# Editing an antibody Fv against the antitoxin HicB

A phenylalanine on a short strand marked the site on the bacterial antitoxin HicB to which this antibody Fv was directed. Beside it lay a proline-containing loop and a helix rich in glutamates. All structures and outcomes described here came from computational predictions of the interface, and none was measured.

Target sequence: MEKKVKYAAIYIKEPTGGYSVSVPSLPGCFSQGETLEEAKVNIAEAIESHLESLRADGEDVPAPEEELVSSITVSVPQPVTS

Starting design: VH: QVQLQESGPGLVKPSETLSLTCTVSGGSISIRSYAWGWIRQPPGKGLEWIGSIYPRGSTIYNPSLKSRVTISVDTSKNQFSLKMNSMTAADTAVYYCARIGIKYSKKPPPTWIWLFGYWGQGTLVTVSS VL: QSALTQPPSVSGAPGQRVAISCTGSSANGIARYGAHWYQQLPRTAPKLLIYGSDERSSGVPDRFSGSQSGTSASLVITGLQPEDEADYFCQSLDDNPNAGVFGTGTKVTVL

Computed backbone of the complex, before any changes:
């Protein structure tokens, strides 16, 4: 009955505490939370609101892209001395 | 047609907490395609977004104000509120509440944008010792 | 958080054309999200004029138009009328940090 769709979310720990959250496949969809668990709940609401704006305008929900996420370790280049 | 009205004290002493409420009429605060925001305007100056709230309580705050701002929603009263701690003279401003339309833009690159389509009349808050 | 930069004032005689620039300090703001424009008549709340850089809000005359190039946006008023005398603000989103952002404001004076 109800369609279930998954979106990748990117969490960044803020220097002042808490987390900011964005959804790469939904540009402009942002949220925040003081804990990671709160941020997960909050971004779910933000996503639903952004998808509802499409439904309210009679637009199709875009299919999420197939998203792959990994961590890549690299060496940071040394600054050149003047 | 949706209408918004700010209410709260017009005078706040330095270091105290501002508390404002926005009452929404002519529409439901629970409609999920909208968010609700607070914006302020110091006299003779520009607009500053303070923060926004989704109908079920998720918030986003201006990073420069985040440490002293709390926005909340009360769906049973069709209201949302602003609390701002540690007020100083620099916080003297007209405070507006607004409905934020979340709108999809198909123009490349496709994105969602925030449109502040409906505003309250504004309430002047003066911070005075 | 930085504001979007606008000229403080512009002026024109009735019937003339005026243009207002809006420039972001972040490459990801206006370039990704466009710019939206608000008119604020004296002692009133702002009113949405243009969204998505170039779309007119309902009821806005076609003498108001908007455009975008890269990280800059422009509002143009042709056929300037006395009732256009107001403050004009641009607005966008920024994603570093994630925020709503308003411009510094431009006063339009009709001579």
């Amino acid at each position: 009955m109800e369609k279930k769709v998954k979106y990748a979310a990117i969490y960044i720990k803020e220097p002042t505490g808490g987390y900011s959250v964005s959804v790469p496949s939904l540009p402009g969809c942002f949220s925040q939370g003081e804990t990671l668990e709160e941020a997960k709940v909050n971004i779910a609401e933000a996503i639903e609101s952004h998808l509802e704006s499409l439904r309210a305008d009679g637009e199709d929900v875009p299919a999420p892209e197939e998203e792959l996420v990994s961590s890549i370790t690299v060496s940071v280049p040394q600054p050149v001395t003047s | 047609q949706v209408q918004l009205q700010e209410s709260g004290p017009g005078l706040v002493k330095p270091s105290e907490t501002l508390s404002l409420t926005c009452t929404v009429s002519g529409g439901s605060i629970s409609i999920r395609s909208y968010a609700w925001g607070w914006i302020r305007q110091p006299p003779g100056k520009g607009l500053e977004w303070i923060g926004s709230i989704y109908p079920r309580g998720s918030t986003i705050y201006n990073p420069s104000l985040k440490s002293r701002v709390t926005i909340s929603v009360d769906t049973s009263k069709n209201q949302f509120s602003l609390k701002m701690n540690s007020m100083t003279a620099a916080d003297t401003a007209v405070y507006y509440c607004a409905r934020i339309g979340i709108k999809y833009s198909k123009k490349p690159p496709p994105t969602w944008i925030w449109l502040f389509g409906y505003w309250g009349q504004g309430t002047l808050v003066t911070v005075s010792s | 958080q930085s504001a979007l930069t606008q000229p403080p004032s512009v002026s024109g005689a009735p019937g003339q054309r005026v243009a207002i620039s809006c420039t972001g300090s972040s490459a990801n703001g206006i370039a990704r999200y466009g710019a939206h424009w608000y008119q604020q008549l004296p002692r009133t709340a702002p009113k949405l004029l243009i969204y998505g850089s170039d779309e007119r809000s309902s009821g806005v005359p076609d003498r108001f138009s908007g455009s975008q190039s890269g990280t800059s946006a422009s509002l143009v008023i042709t056929g300037l009328q006395p009732e256009d005398e107001a403050d004009y603000f641009c607005q966008s989103l920024d994603d570093n940090p994630n925020a709503g952002v308003f411009g510094t404001g431009t006063k339009v004076t009709v001579l």

Numbering is sequential along each chain. Binder residues are labelled heavy or light, and all others belong to the target. In the starting model, heavy CDR-H2 spanned the helix and strand, CDR-H3 reached His50, Leu54 and the loop, and the light chain met Pro27, Gly28 and Phe30. Each round edited the best design so far, the incumbent, and was compared with it.

## Round 1: heavy I102H and light G29D

Predicted affinity for the variant with heavy I102H and light G29D went up. Heavy His102, in CDR-H3, kept the isoleucine's packing against His50 and backbone hydrogen bond to Ser53, and added a hydrogen bond to Ser49. Light position 29, in CDR-L1, made no lasting contact as either residue. A polar ring plausibly suited the serine-lined helix, although neither edit was tested alone. Both were carried forward.

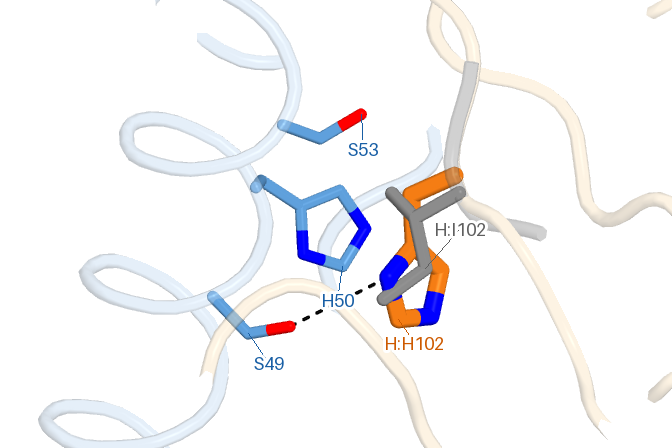
Heavy I102H beside target Ser49, His50 and Ser53, with the old side chain gray, the new one orange and target residues blue. Here and below, any dashes link polar atoms that lie close in one sampled model; the description keeps to bonds found in a majority of the models.

## Round 2: heavy Y34D and light Y33F

With heavy Y34D and light Y33F made, binding was likely to be poorer. Heavy position 34, in CDR-H1, only grazed Ser49 before and after, and light Phe33, in CDR-L1, lay against Pro27 and Gly28 as the tyrosine had. The contacts did not explain the decline, though a new carboxylate near an acidic helix may have been unfavorable. The incumbent stayed.

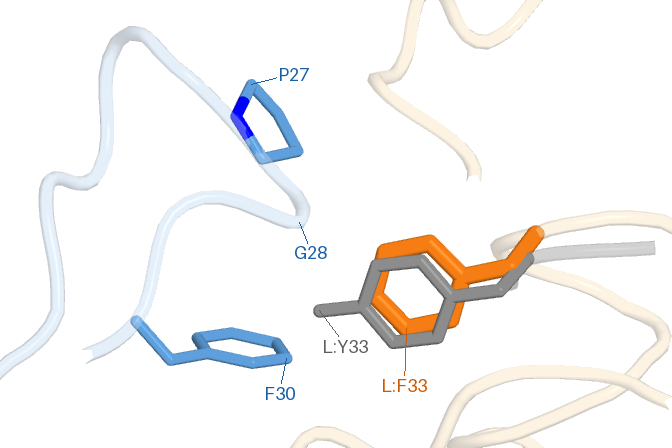
Light Y33F with target Pro27, Gly28 and Phe30.

## Round 3: heavy Y54G and S58K

Introducing heavy Y54G and S58K sharply lowered predicted affinity, and the variant could not be placed reliably on the target. In CDR-H2, heavy Tyr54 had covered Glu45, Ala46 and Ser49, while heavy Ser58 had hydrogen-bonded to Asn42 and Glu45. Glycine removed a broad packing surface, and lysine may have crowded a snug position. The pair was discarded.

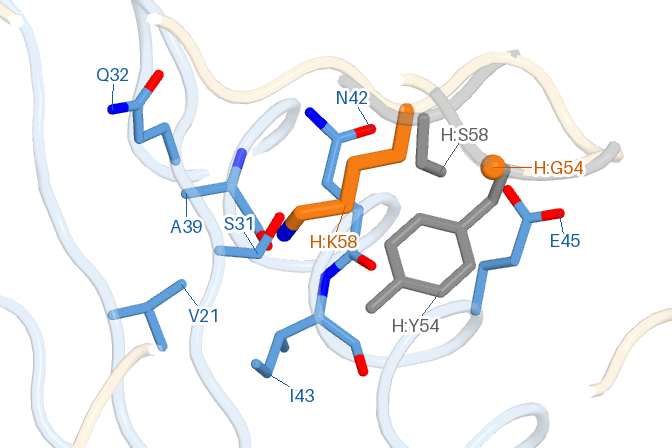
Heavy S58K and Y54G overlaid on the incumbent's pose, with target Ser31, Asn42 and Glu45.

## Round 4: heavy R56Y and light Y33F

The binder carrying heavy R56Y and light Y33F was predicted to underperform the incumbent by a wide margin, and gave no dependable pose. Heavy Arg56, in CDR-H2, had rested on Glu45 with a backbone hydrogen bond, and in the starting model had formed salt bridges with Glu45 and Glu48. Losing its positive charge was a plausible cause, but light Y33F could not be excluded. Neither edit was kept.

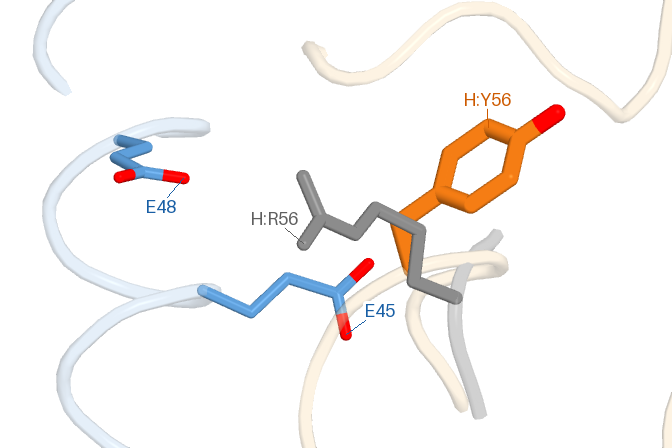
Heavy R56Y overlaid on the incumbent's pose, with target Glu45 and Glu48.

## Round 5: light L93M

For the light L93M variant, the modelled interface bound about as well as before. In CDR-L3, methionine lay against Gly28 and Phe30 just as leucine had, suggesting that either flexible nonpolar side chain could cover this patch. The leucine was retained.

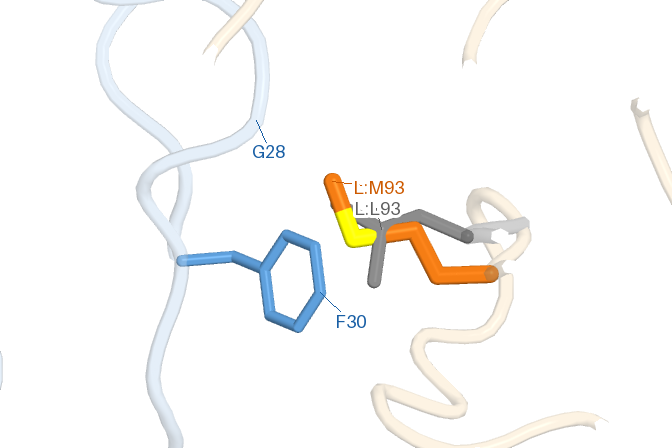
Light L93M with target Gly28 and Phe30.

## Round 6: heavy Y54E

Predicted affinity for the heavy Y54E variant fell steeply, and its position on the target became uncertain. Glutamate replaced the ring that had covered Glu45, Ala46 and Ser49, and would have set a negative charge beside Glu45. Lost packing and repulsion could both have contributed. The edit was dropped.

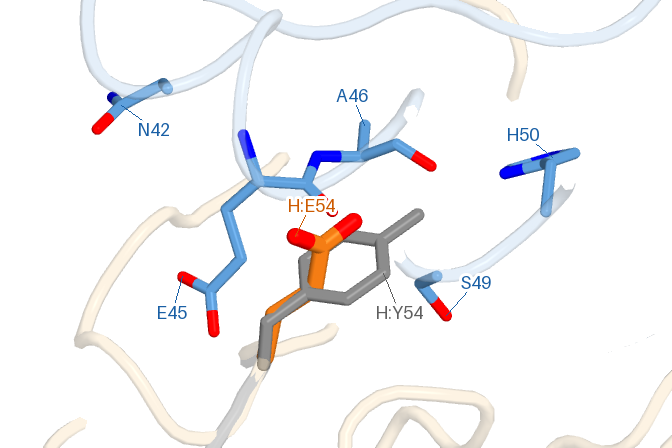
Heavy Y54E overlaid on the incumbent's pose, with target Glu45, Ala46, Ser49 and His50.

## Round 7: heavy Y104F

With heavy Y104F made, binding was likely to be comparable. The CDR-H3 tyrosine had packed against Leu54 and Pro62, whereas phenylalanine merely brushed Leu54. The hydroxyl and the closer fit therefore seemed to contribute little. The incumbent was unchanged.

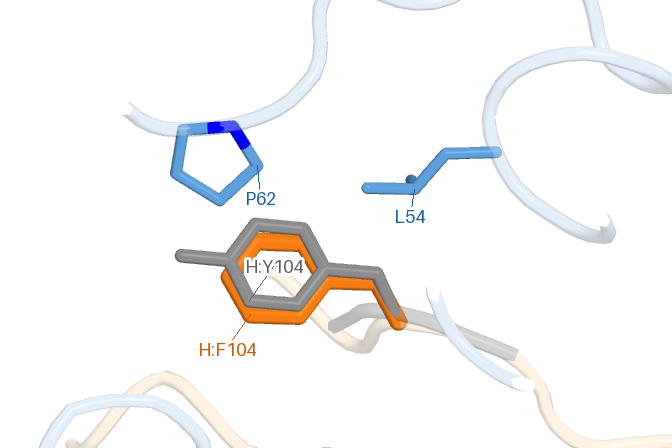
Heavy Y104F with target Leu54 and Pro62.

## Round 8: light A35V

Introducing light A35V left predicted affinity about where it was. Neither alanine nor valine at this CDR-L1 position engaged the target consistently, so the added bulk apparently had nothing to offer the interface. The alanine remained.

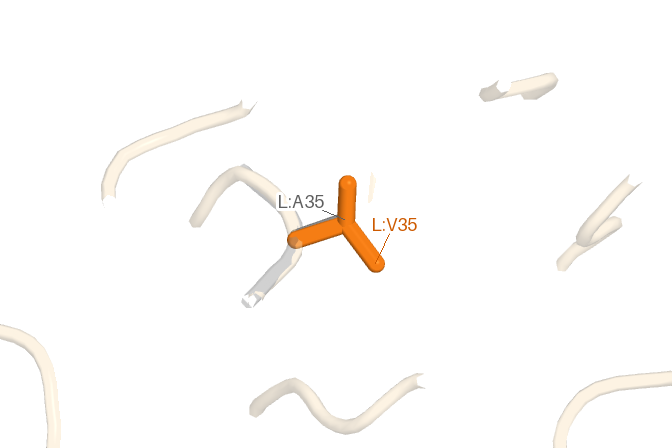
Light A35V, with no target residue close enough to be drawn.

## Round 9: heavy Y54N

The binder carrying heavy Y54N was predicted to fall far short of the incumbent, with no trustworthy pose. Asparagine is neutral, so repulsion could not account for every loss at this position. Glycine, glutamate and asparagine all lacked the large ring, pointing to its packing across Glu45, Ala46 and Ser49 as the shared deficit. The tyrosine stayed.

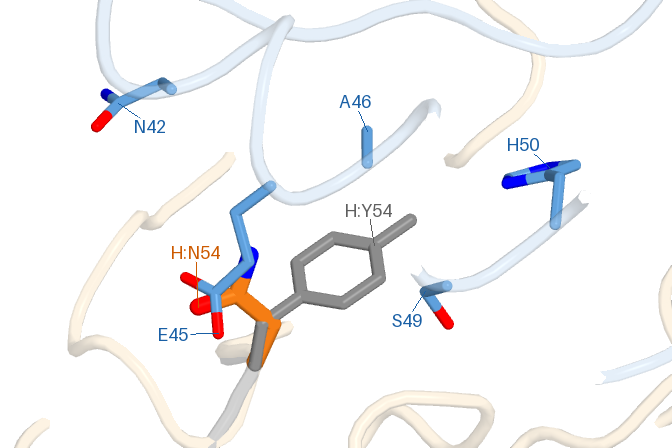
Heavy Y54N overlaid on the incumbent's pose, with target Glu45, Ala46, Ser49 and His50.

## Round 10: heavy W112F

For the heavy W112F variant, the modelled interface bound better. This CDR-H3 residue sat between the target's loop and helix. Phenylalanine preserved the tryptophan's packing against Leu26, Gly28, His50 and Leu54 and its main-chain hydrogen bond with Pro27. It gave up packing on Pro27, which heavy Thr111 took over, while light Tyr33 reached Phe30 and heavy Arg32 lost its salt bridge with Glu48. The smaller ring may have let its neighbors settle closer. This variant became the incumbent.

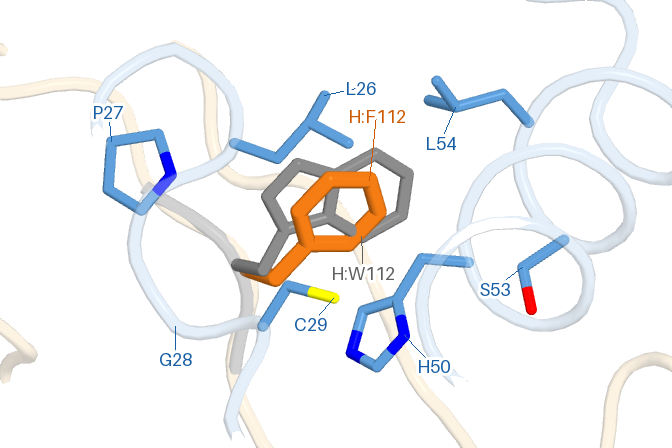
Heavy W112F among target Leu26, Pro27, Gly28, His50 and Leu54.

## Round 11: heavy Y61Q

Predicted affinity for the heavy Y61Q variant stayed about the same. Glutamine lost the CDR-H2 tyrosine's packing against Gln32 but kept the backbone hydrogen bond to it, suggesting that the main chain mattered more than the ring. The edit was not adopted.

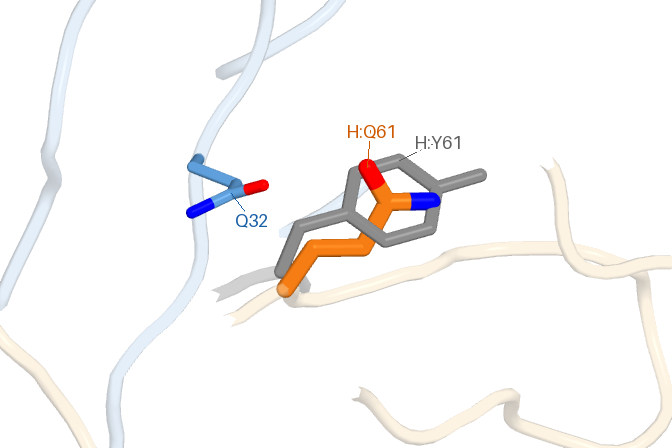
Heavy Y61Q with target Gln32.

## Round 12: heavy Y61W and light N98F

With heavy Y61W and light N98F made, binding was likely to be similar. Heavy Trp61 kept the backbone bond to Gln32 without packing against it. In CDR-L3, light Phe98 extended the asparagine's contact with Phe30 to Ser20 and Ser22. The wider coverage brought no net gain, perhaps because serines offer a ring little nonpolar surface. Neither edit was carried forward.

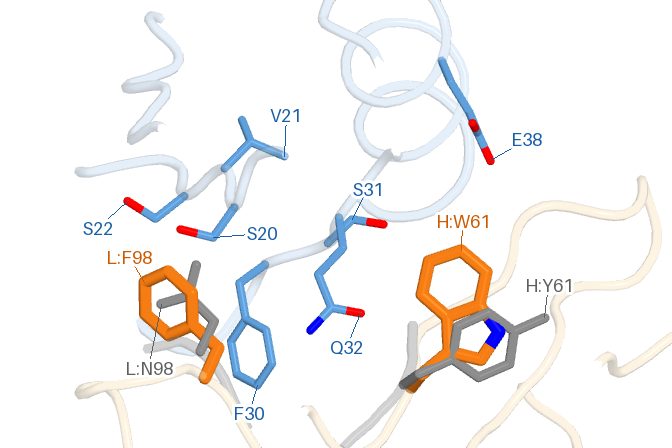
Light N98F and heavy Y61W with target Ser20, Ser22, Phe30 and Gln32.

## Round 13: heavy T59Y

Introducing heavy T59Y raised predicted affinity. The CDR-H2 threonine had only skimmed Ser31, Gln32 and Asn42. Tyrosine packed against Gln32 and Glu38, hydrogen-bonded to Glu38, and formed backbone hydrogen bonds with Ser31 and Gln32. Nearby, heavy Ser58 exchanged side-chain bonds to Asn42 and Glu45 for one to Ser31, and heavy Tyr54 reached His50. The long, hydroxyl-tipped ring appeared to bridge strand and helix, and it was kept.

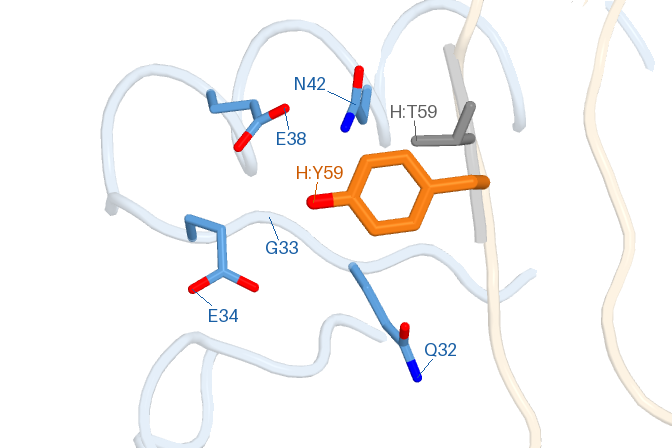
Heavy T59Y with target Gln32, Glu38 and Asn42.

## Round 14: heavy I60T

The binder carrying heavy I60T was predicted to match the incumbent. In CDR-H2, isoleucine had lain against Phe30 and Gln32, and threonine lay against Phe30 and Ser31. A smaller, more polar residue seemed sufficient to maintain contact with the strand. The isoleucine was retained.

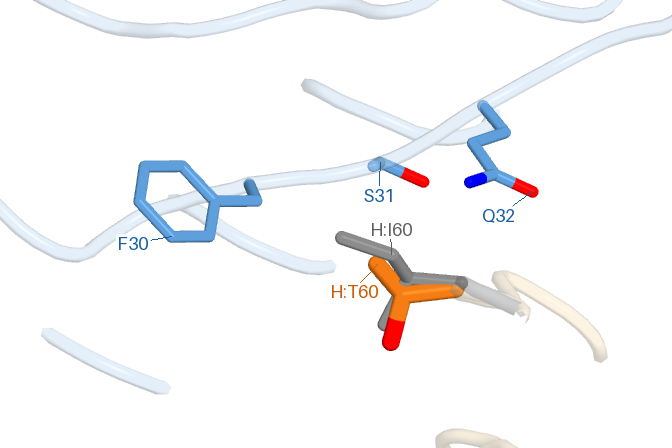
Heavy I60T with target Phe30, Ser31 and Gln32.

## Round 15: heavy Y59R and Y104N

For the variant with heavy Y59R and Y104N, the modelled interface bound far worse. Heavy Arg59 kept the backbone bonds and formed a salt bridge with Glu38, but lost the ring's packing. Heavy Asn104 left Leu54 and Pro62 and only grazed Asp57, and heavy His102 lost its hold on His50 and Ser53. The new charge pairing apparently could not offset these losses, though the edits' shares could not be separated. Both were discarded.

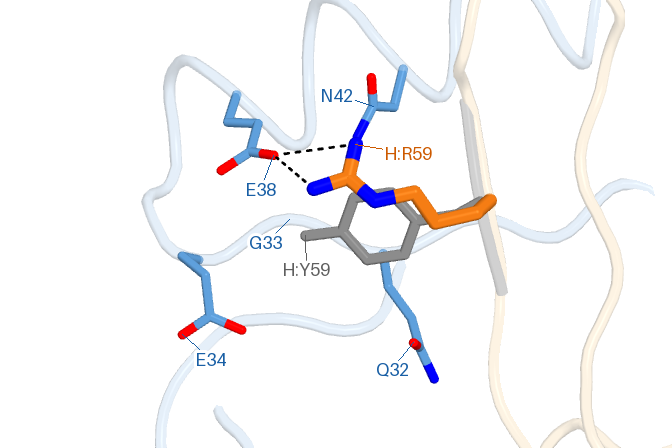
Heavy Y59R with target Gln32, Glu38 and Asn42.

## Round 16: heavy G117A

Predicted affinity for the heavy G117A variant was essentially unchanged. This CDR-H3 position had no persistent target contact before or after, and the extra methyl group seemed to be tolerated. The glycine stayed.

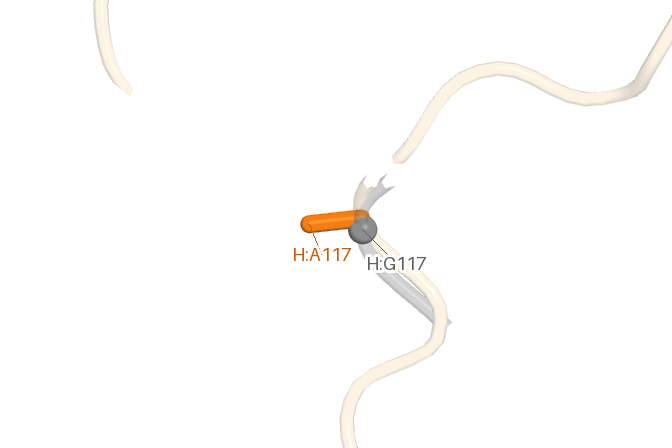
Heavy G117A, with no target residue close enough to be drawn.

## Round 17: heavy I60L

With heavy I60L made, binding was likely to be comparable. Leucine added Ser31 to the isoleucine's contacts with Phe30 and Gln32, while heavy Tyr59 lost its hydrogen bond to Glu38. As with threonine, the strand seemed indifferent to the exact shape here. The incumbent stood.

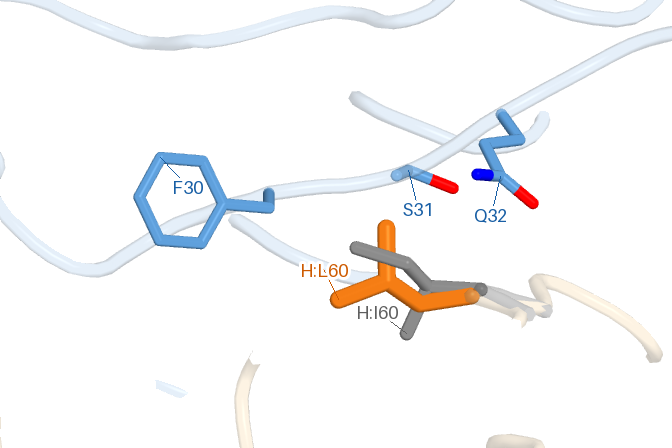
Heavy I60L with target Phe30, Ser31 and Gln32.

## The final design and the target's preferences

The best design overall came from round 13 and carried heavy T59Y, I102H and W112F with light G29D. It was predicted to bind far better than the starting design, with a confidently modelled interface.

Final design: VH: QVQLQESGPGLVKPSETLSLTCTVSGGSISIRSYAWGWIRQPPGKGLEWIGSIYPRGSYIYNPSLKSRVTISVDTSKNQFSLKMNSMTAADTAVYYCARIGHKYSKKPPPTFIWLFGYWGQGTLVTVSS VL: QSALTQPPSVSGAPGQRVAISCTGSSANDIARYGAHWYQQLPRTAPKLLIYGSDERSSGVPDRFSGSQSGTSASLVITGLQPEDEADYFCQSLDDNPNAGVFGTGTKVTVL

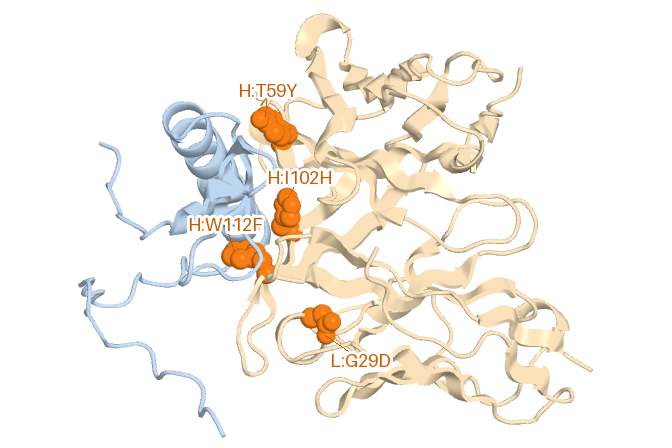
The whole final complex, with the target pale blue, the binder pale orange and side chains that differ from the start as orange spheres.

The predictions favored aromatic rings at three places: tyrosine at heavy 54 across the helix, tyrosine at heavy 59 against Gln32 and Glu38, and phenylalanine in preference to tryptophan at heavy 112, between Leu26 and Leu54. With less certainty, because the edits were paired, they favored histidine at heavy 102 near Ser49, arginine at heavy 56 facing Glu45 and Glu48, a small serine at heavy 58 and a ring at heavy 104. Heavy 60 and 61 and light 93 and 98 tolerated the substitutions tried, without gain.

The predictions argued against small or acidic replacements for heavy Tyr54 and, more tentatively, against adding negative charge near the helix or trading ring packing for a salt bridge.